Designing a minibinder against a Marinobacter DUF2384 protein

An arginine projects from a helix of our target, a DUF2384 domain-containing protein from Marinobacter, and both a strand and a helix of the starting binder meet it. The binder has 84 residues, and the target sequence may be just one domain of its protein.

The target: MECTEGPSPAVPVDKAAVALKGFRHIMVQWGCTEAEQKQLLGLSQTEFDELTADKSAGMSGQVLQRISYLMGIARALDALYPSDDRAAERICKPTTDEPFCGLSPLAFMLADPQEGPRLTRRYFDWKAMT

The starting binder: QSRRVEVEEYTDSNGNSVRVEYEVEDGKVKIRRITITAGGQTKTYEANIRVKEEDFHDFILLFLIDMEMQFGVPEFAALISLIL

This is the structural model for those sequences.
């Protein structure tokens, strides 16, 4: 009862597993490499290796938040485009609009994993409303 | 042509519910509307999202997880638990 506890998961195990499955699906659709997947979640190599070794019990609330933003982006793209191929082309296409300023939305998020996903979701949510 | 209009609904013991209206088209599901009743309020989300039939329940879970993260409504956690 008085044993020192190891790290506690911030996210319940079954919720984390579903989120990770959704993240992997999006990564396939966008054609992201493992290096890009790690970078999008803002993880160290050790953290990413632990996550991909089916240790989703260690998923932080911050990682879940980033996955939630990515899910929202994917959902907005599905509303905007008739096929997964067109949606994937859009996320990879250089765009002059703010906040991307010439980067593709994917490259923008890779360059700023802390704010990039939130800003990108806001952009595409706005586009889907029009 | 074979076009099915379907409804899937999950309701917990407290009356919280998620109701998904969808069409099945050539082995894919086109989700048209998601209606959530929680905390005595009902909200409807329009959608035009295509998913494979095998991914339908995962999509519902992911949608609810996203709503929980963005809005912090505890009834979403209860619905997520029910569907998991």
């Amino acid at each position: 009862m008085e044993c020192t506890e190891g790290p506690s998961p911030a996210v319940p195990v079954d919720k984390a597993a579903v989120a990770l499955k959704g993240f992997r699906h999006i990564m396939v659709q966008w054609g992201c490499t493992e290096a890009e997947q790690k970078q999008l979640l803002g993880l160290s190599q050790t953290e990413f290796d632990e996550l991909t070794a089916d240790k989703s019990a260690g998923m932080s609330g911050q990682v879940l938040q980033r996955i939630s933003y990515l899910m929202g982006i994917a959902r907005a793209l599905d509303a905007l485009y008739p096929s997964d191929d067109r949606a994937a082309e859009r996320i990879c296409k250089p765009t002059t609009d703010e906040p991307f300023c010439g980067l593709s939305p994917l490259a923008f998020m890779l360059a700023d994993p802390q704010e990039g996903p939130r800003l990108t979701r806001r952009y595409f949510d706005w586009k889907a409303m029009t | 042509q074979s076009r099915r209009v379907e409804v899937e609904e999950y309701t917990d013991s407290n009356g919280n519910s998620v109701r998904v209206e969808y069409e099945v088209e050539d082995g894919k599901v086109k989700i048209r509307r998601i209606t959530i009743t929680a905390g005595g309020q009902t909200k409807t989300y329009e959608a035009n999202i295509r998913v494979k039939e095998e991914d339908f329940h995962d999509f519902i879970l992911l949608f609810l997880i996203d709503m929980e993260m963005q809005f912090g409504v505890p009834e979403f956690a209860a619905l997520i638990s029910l569907i998991l």

Structures and outcomes alike are computed: a model's rating of the predicted interface settles each comparison, with no experiment behind it.

That arginine is the target's Arg75. The binder's first helix lies across the target's Val18, Leu64 and Met71, with Lys15, Lys21 and Arg121 nearby, while its fifth strand reaches the target's loop at Tyr81 and Pro82. Each step edits the best binder so far, which we call the reference.

Step 1. Leu61→Ala + Gln70→Met + Leu84→Arg lowers predicted affinity. In the first helix, Ala61 only grazes the target's Val18, which leucine covered. Met70 gives up glutamine's hydrogen bond to the target's Ser68 and most of the contact with Arg121. At the binder's tail, Arg84 rests on the target's Val18 instead of Asp14. The thinner helix contacts are a plausible cause, and we keep the start.

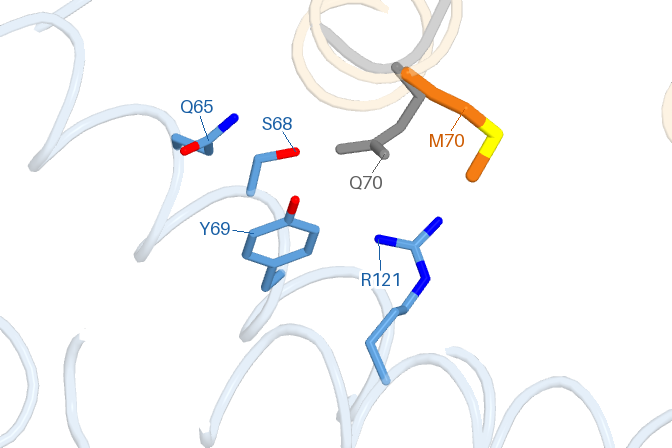
Gln70→Met near the target's Ser68 and Arg121, with the old side chain gray, the new one orange and target residues blue. In every panel, a dashed line is a polar contact in that particular model; the description keeps to bonds found in a majority of the models.

Step 2. Leu62→Pro + Ile65→Glu + Glu68→Leu is predicted to destabilize the complex severely. The model cannot place this variant reliably, so we reason from what is removed. Leu62 lay against the target's Val18, Gly22 and Met71, Ile65 against its Lys15 and Val18, and Glu68 formed a salt bridge with that lysine. Proline tends to break a helix, and glutamate is a poor partner for a greasy surface.

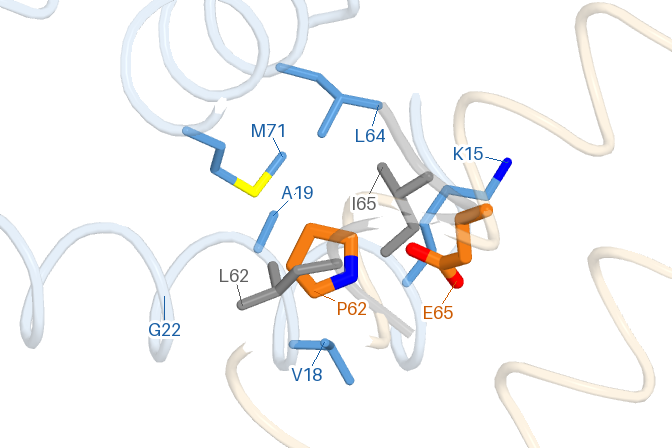
Ile65→Glu and Leu62→Pro, overlaid on the reference pose, near the target's Lys15, Val18 and Met71.

Step 3. Arg50→Asp + Asp58→Ser + Phe63→His + Met69→Ile is far inferior by the score. On the fifth strand, Arg50 hydrogen-bonded to the backbone of the target's Tyr81 and leaned on Pro82; aspartate holds nothing steadily. Ser58 loses the salt bridge to the target's Lys21, although the binder's Asp55 takes it up. His63 still meets the target's Arg75 and adds Met71, while Ile69 keeps its Leu64 and Ser68 contacts but not Gln65. The lost strand contacts may matter most.

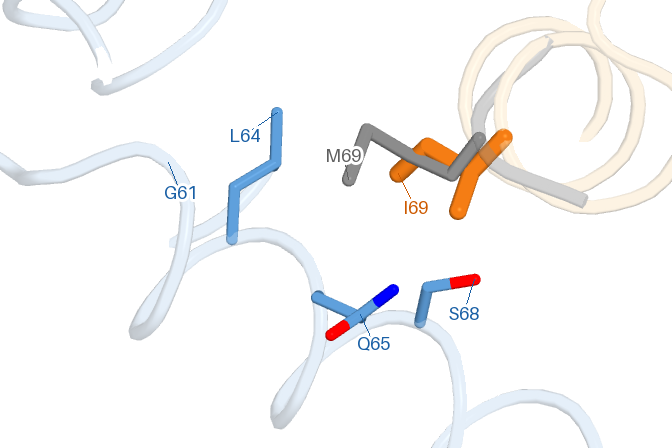
Met69→Ile beside the target's Leu64, Gln65 and Ser68.

Step 4. With Arg50→Ala + Asp66→Lys + Met69→Leu, predicted affinity is much lower. No trustworthy pose emerges. Asp66, in the first helix, paired with the target's Arg75 and Arg121 and hydrogen-bonded to Ser68, so lysine would put positive charge beside positive charge. Alanine also removes Arg50's reach to the target's loop. We cannot judge the mild change at 69 in this company.

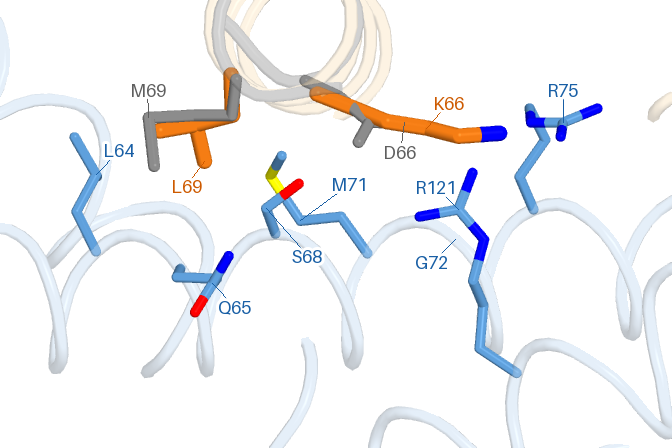
Asp66→Lys and Met69→Leu with the target's Leu64, Ser68, Arg75 and Arg121.

Step 5. Asn48→Leu + Ile49→Asp + Arg50→Gln is expected to hurt badly. These consecutive edits rewrite the fifth strand, and the binder's placement becomes uncertain. Asn48 only brushed the target's Asp78 and Ala79, but Ile49 rested against Arg75. Losing that hydrophobic contact, and trading a positive charge for a negative one near the target's Asp78, could unsettle the strand.

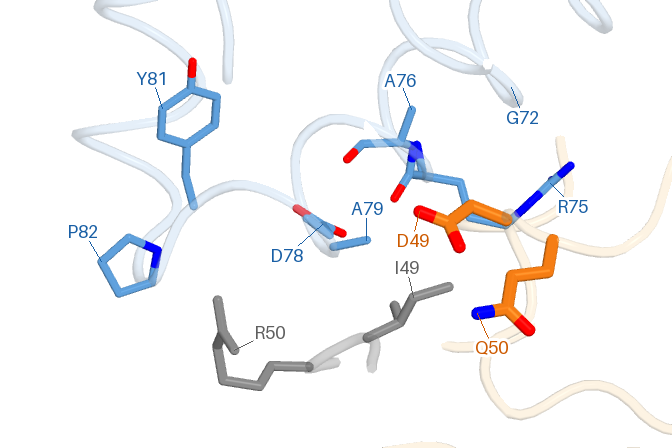
Arg50→Gln and Ile49→Asp, overlaid on the reference pose, near the target's Arg75, Asp78 and Tyr81.

Step 6. Arg50→Trp + Leu61→Val + Ile65→Lys is predicted to weaken binding sharply. Here too the pose is unresolved. Tryptophan lacks the flexible, charged arm that reached the target's Tyr81. Valine shortens a side chain that covered the target's Val18, and Lys65 would bring like charge up to its Lys15. Any of these could contribute.

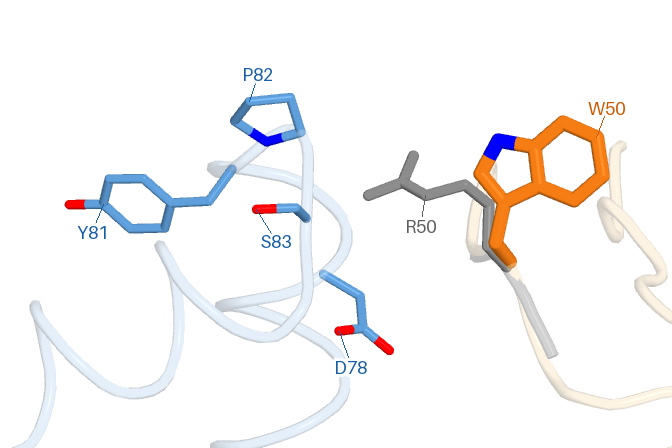
Arg50→Trp, overlaid on the reference pose, by the target's Asp78, Tyr81, Pro82 and Ser83.

Step 7. The score finds Arg50→Tyr + Asp55→Thr + Ile65→Val + Leu84→Asn inferior. Tyr50 lets go of the target's loop, and Asn84 leaves the target's Asp14 for a glancing contact with Val18. Val65 retains the target's Lys15 and Val18 and adds Met71, while loop position 55 has no lasting contact either way. Losing Arg50 is the likeliest cost, and the start remains our reference.

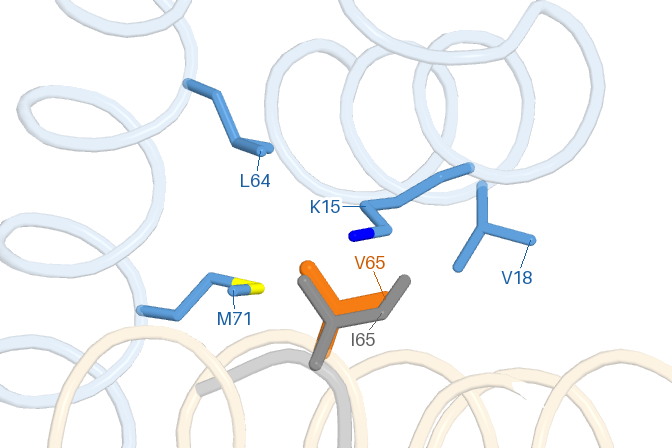
Ile65→Val among the target's Lys15, Val18, Leu64 and Met71.

Step 8. Asp26→Gly + Ala47→Val + Ile49→Leu is predicted to strengthen binding. Val47, in the loop before the fifth strand, now lies against the target's Arg75, and Leu49 touches Ala74 as well as Arg75. Arginine's long stem offers a good surface for such hydrophobic groups. Gly26 stays clear of the target. Elsewhere, the binder's Lys28 pairs with the target's Asp84, Asn48 meets Ala79, and Arg50 gains a backbone hydrogen bond to Asp78. A better seated strand seems to outweigh the contacts lost at the binder's Leu62 and Gln70. All three edits enter the reference.

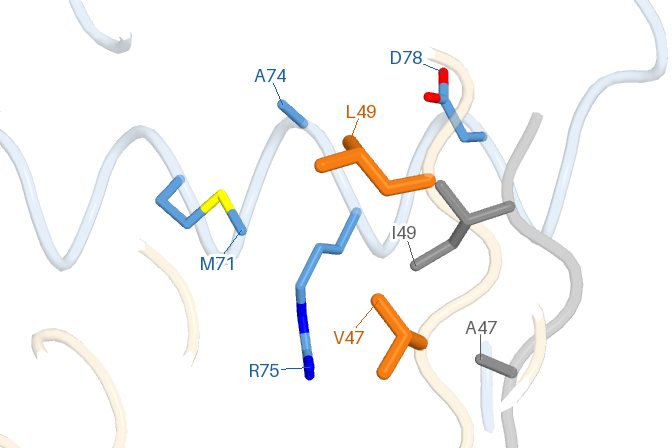
Ile49→Leu and Ala47→Val beside the target's Met71, Ala74, Arg75 and Asp78.

Step 9. Predicted affinity is far lower with Arg50→Ala + Phe63→Tyr + Ile65→Val. The model finds no dependable arrangement. In the reference, Arg50 now forms salt bridges with the target's Asp78 and Asp84 and hydrogen bonds to the backbone of Asp78, Tyr81 and Ser83, a network alanine's methyl cannot supply. Tyr63 also adds a hydroxyl to a ring that lay on the target's Met71 and Arg75, and Val65 trims a side chain touching its Lys15 and Leu64.

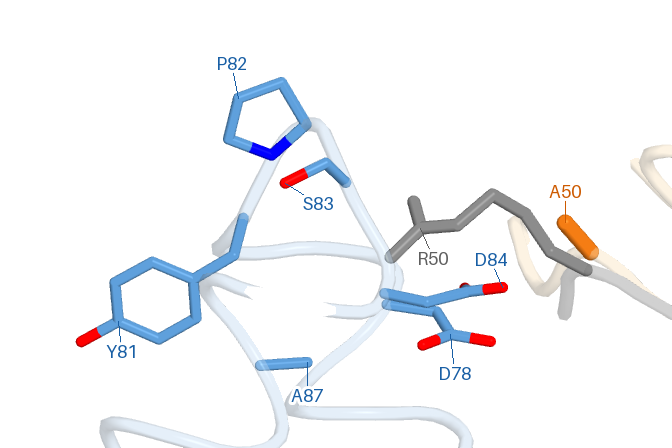
Arg50→Ala, overlaid on the reference pose, near the target's Asp78, Tyr81, Ser83 and Asp84.

Step 10. Ala38→Val + Phe63→Ile + Met69→Leu is superior by the score. Ile63 keeps the target's Met71 and releases Arg75, while Leu69 touches the target's Leu64 and Gln65 just as methionine did. Val38, on the third strand, is outside the interface. The binder's Asp66 gains contact with the target's Met71, and its Phe76 with Lys15, though its Val47 and Leu84 lose their contacts. Compact aliphatic groups may seat the helix better, but the contacts give no clear explanation. We carry all three forward, including the Leu69 that was part of step 4.

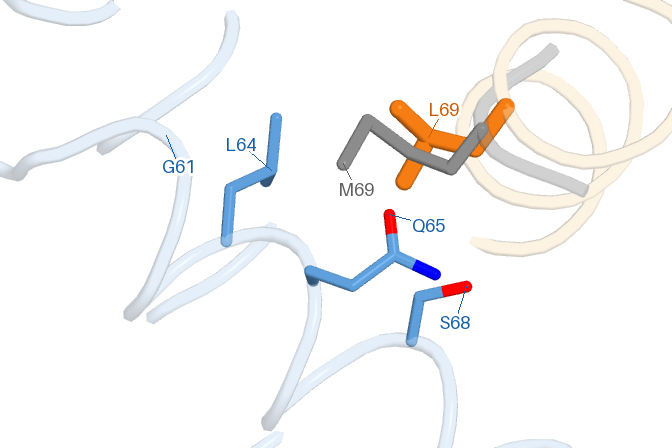
Met69→Leu facing the target's Leu64, Gln65 and Ser68.

Step 11. Lys52→Pro + Glu53→Leu + Leu61→Ile + Ala77→Glu is predicted to stabilize the complex. Pro52, on the fifth strand, meets the target's His25, where lysine had no steady partner. Glu77, in the second helix, makes a new salt bridge to the target's Lys15, as the binder's Glu68 gives up its own. Ile61 stays on the target's Val18, and Leu53 remains uninvolved. The binder's Asp55 also pairs with the target's Lys21, and its Leu49 and Leu62 reach Met71 and Ala19 respectively. The broader footprint probably helps, and this becomes the reference.

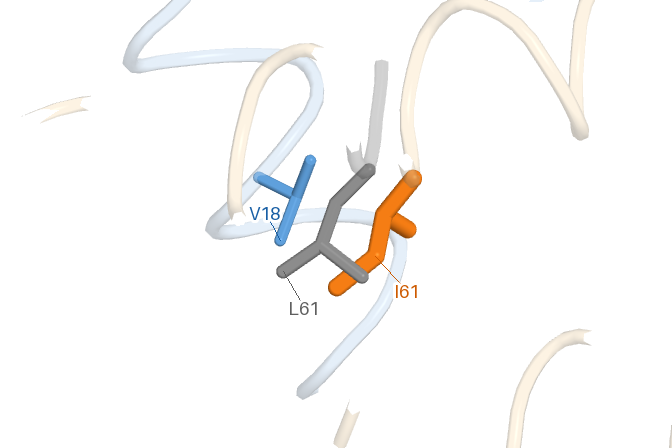
Leu61→Ile against the target's Val18.

Step 12. Leu49→Arg + Arg50→His + Asp66→Trp + Gln70→Glu is expected to hurt greatly. The predicted pose is unreliable. Arg49 would put charge where leucine nestled among the target's Met71, Ala74 and Arg75, and histidine is probably too short for Arg50's network. Trp66 removes the carboxylate that held the target's Ser68 and Arg121. Glu70 might suit that arginine, which glutamine touched, but any benefit is hidden.

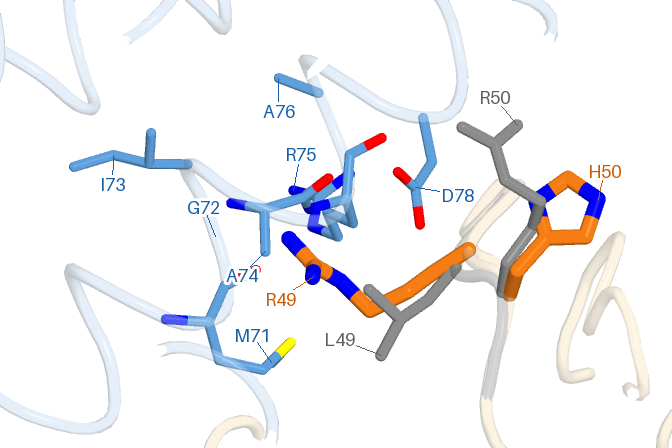
Arg50→His and Leu49→Arg, overlaid on the reference pose, near the target's Met71, Arg75 and Asp78.

Step 13. Tyr22→Phe + Glu25→Val + Lys43→Ile leaves predicted affinity about the same. These positions, on the binder's second and fourth strands, have no stable contact with the target before or after. The binder's Val47 gains a backbone hydrogen bond to the target's Arg75, and its Glu68 pairs with Lys15 again, without evident benefit. The reference stands.

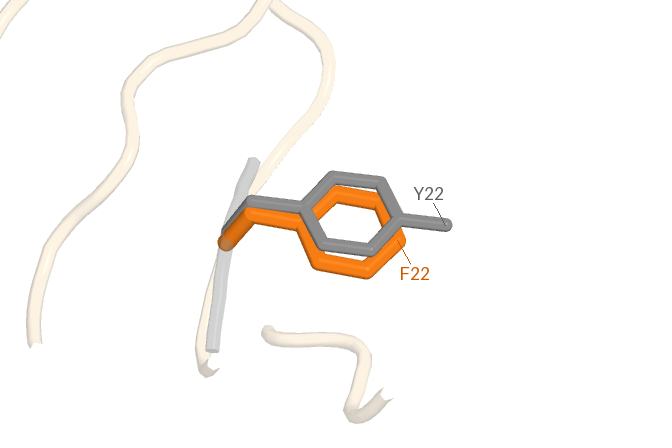
Tyr22→Phe, with no target residue close enough to draw.

Step 14. By the score, Ile65→Leu + Asp66→Asn + Leu69→Trp is greatly inferior. Asn66 preserves the hydrogen bond to the target's Ser68 but loses the Arg121 salt bridge and the Met71 contact, which suggests that the charge matters. Leu65 trades the target's Leu64 for Val18, and bulky Trp69 touches both its Leu64 and Ser68. The binder's Ile63 also comes off the target's Met71, so the helix may be displaced.

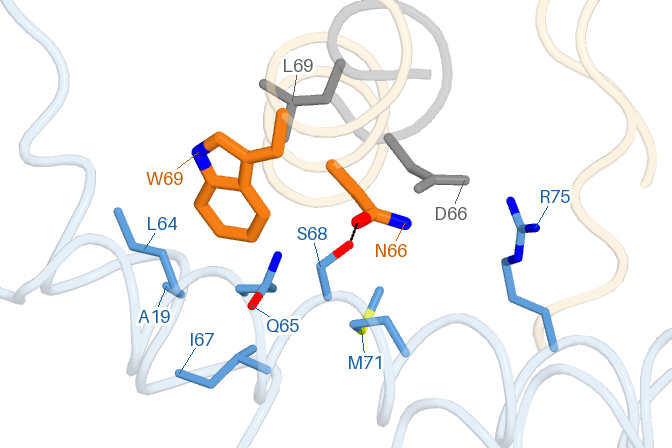
Asp66→Asn and Leu69→Trp beside the target's Leu64, Ser68, Met71 and Arg75.

Step 15. Arg50→Leu + Asp58→Thr + Ile65→Thr + Leu69→Ala is predicted to weaken binding greatly. Leu50 abandons the network around the target's Asp78, making a backbone hydrogen bond to His25 instead, and the binder's Lys28 loses the target's Asp84. Thr58 touches the target's Lys21 but cannot form a salt bridge. Thr65 loses the target's Lys15, and Ala69 no longer reaches Leu64. Strand and helix both appear to loosen.

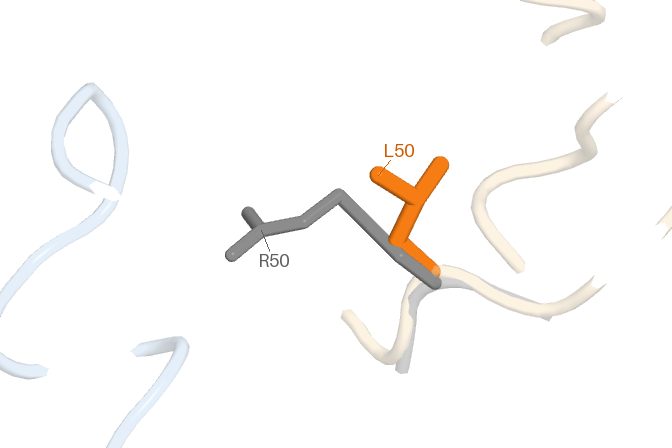
Arg50→Leu, with the old binder overlaid on the new pose and no target residue close enough to draw.

Step 16. Val47→Ala + Asn48→Glu + Leu49→Ala + Asp58→Glu brings much lower predicted affinity. Glu58 keeps aspartate's salt bridge to the target's Lys21, so suspicion falls on the strand. Ala49 vacates the patch formed by the target's Met71, Ala74 and Arg75, Ala47 loses valine's slight touch on that arginine, and Glu48 only skims Ala79 and the like-charged Asp78. The binder's Ile63 and Asp66 regain the target's Arg75, apparently without compensating.

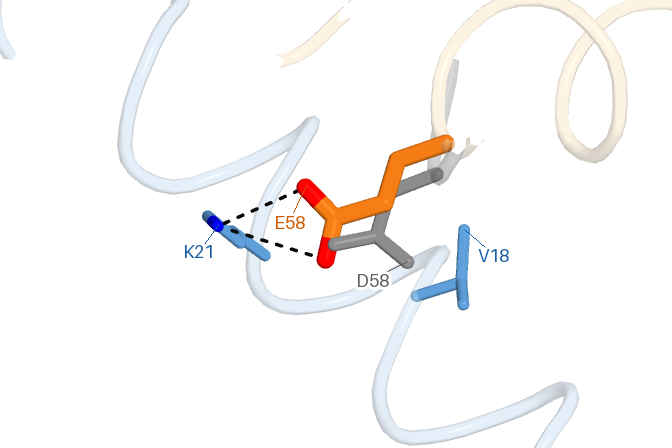
Asp58→Glu with the target's Val18 and Lys21.

Step 17. Tyr45→Glu + Val47→Trp + Asn48→Trp + Leu62→Trp is predicted to destabilize the complex substantially. On the fourth strand, Tyr45 hydrogen-bonded to the target's Arg75 and Arg121 and lay along Arg75; glutamate, despite its complementary charge, scarcely reaches that residue. Trp47 and Trp48 do contact the target's Arg75 and Ala79, but Trp62 keeps its Met71 while losing Ala19. The binder's Leu49 and Arg50 shed contacts too, perhaps because the large rings crowd the interface.

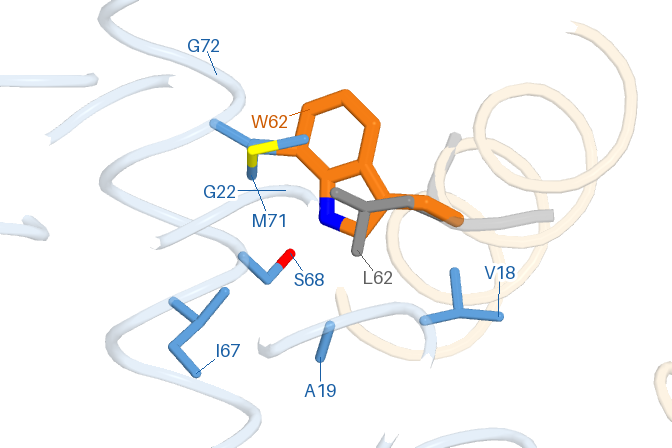
Leu62→Trp among the target's Val18, Ala19, Gly22 and Met71.

The best design is the reference from step 11, which combines the edits of steps 8, 10 and 11. It is far superior to the start by the score, and the model is confident in its interface.

Its sequence: QSRRVEVEEYTDSNGNSVRVEYEVEGGKVKIRRITITVGGQTKTYEVNLRVPLEDFHDFIILILIDMELQFGVPEFEALISLIL

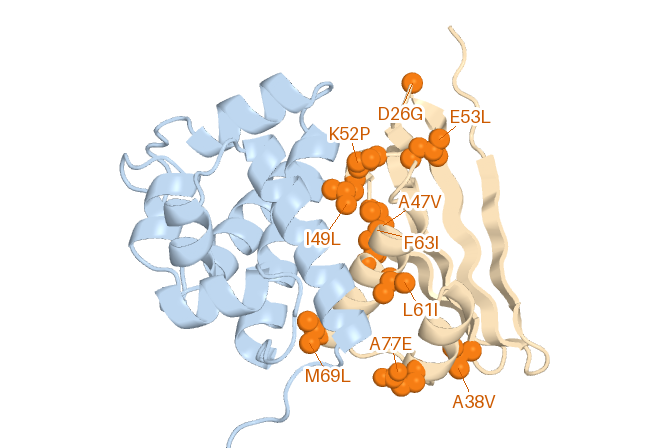
The final complex, with the target pale blue, the binder pale orange and side chains that differ from the start as orange spheres.

So what does this target want? Since edits always come in groups, our answers are inferences. The predictions favor a strand with Leu49 on the target's Met71, Ala74 and Arg75, and Arg50 reaching its Asp78, Asp84 and the loop between them. Every variant lacking Arg50 fares worse. The binder's Tyr45 holds the target's Arg75 and Arg121, while its Pro52 meets His25.

Along the helix, they favor medium aliphatic side chains at binder positions 61, 62, 63, 65 and 69, covering the target's Val18, Ala19, Leu64 and Met71. Around these they favor acids: Asp66 for the target's Arg121 and Ser68, Asp55 and Asp58 for its Lys21, and Glu77 for its Lys15.

The predictions argue against neutralizing or reversing the charge at binder position 50 or 66, charging or shrinking position 49, and putting proline or tryptophan into the helix's contact face. They favor a close hydrophobic fit, bordered by matching charges.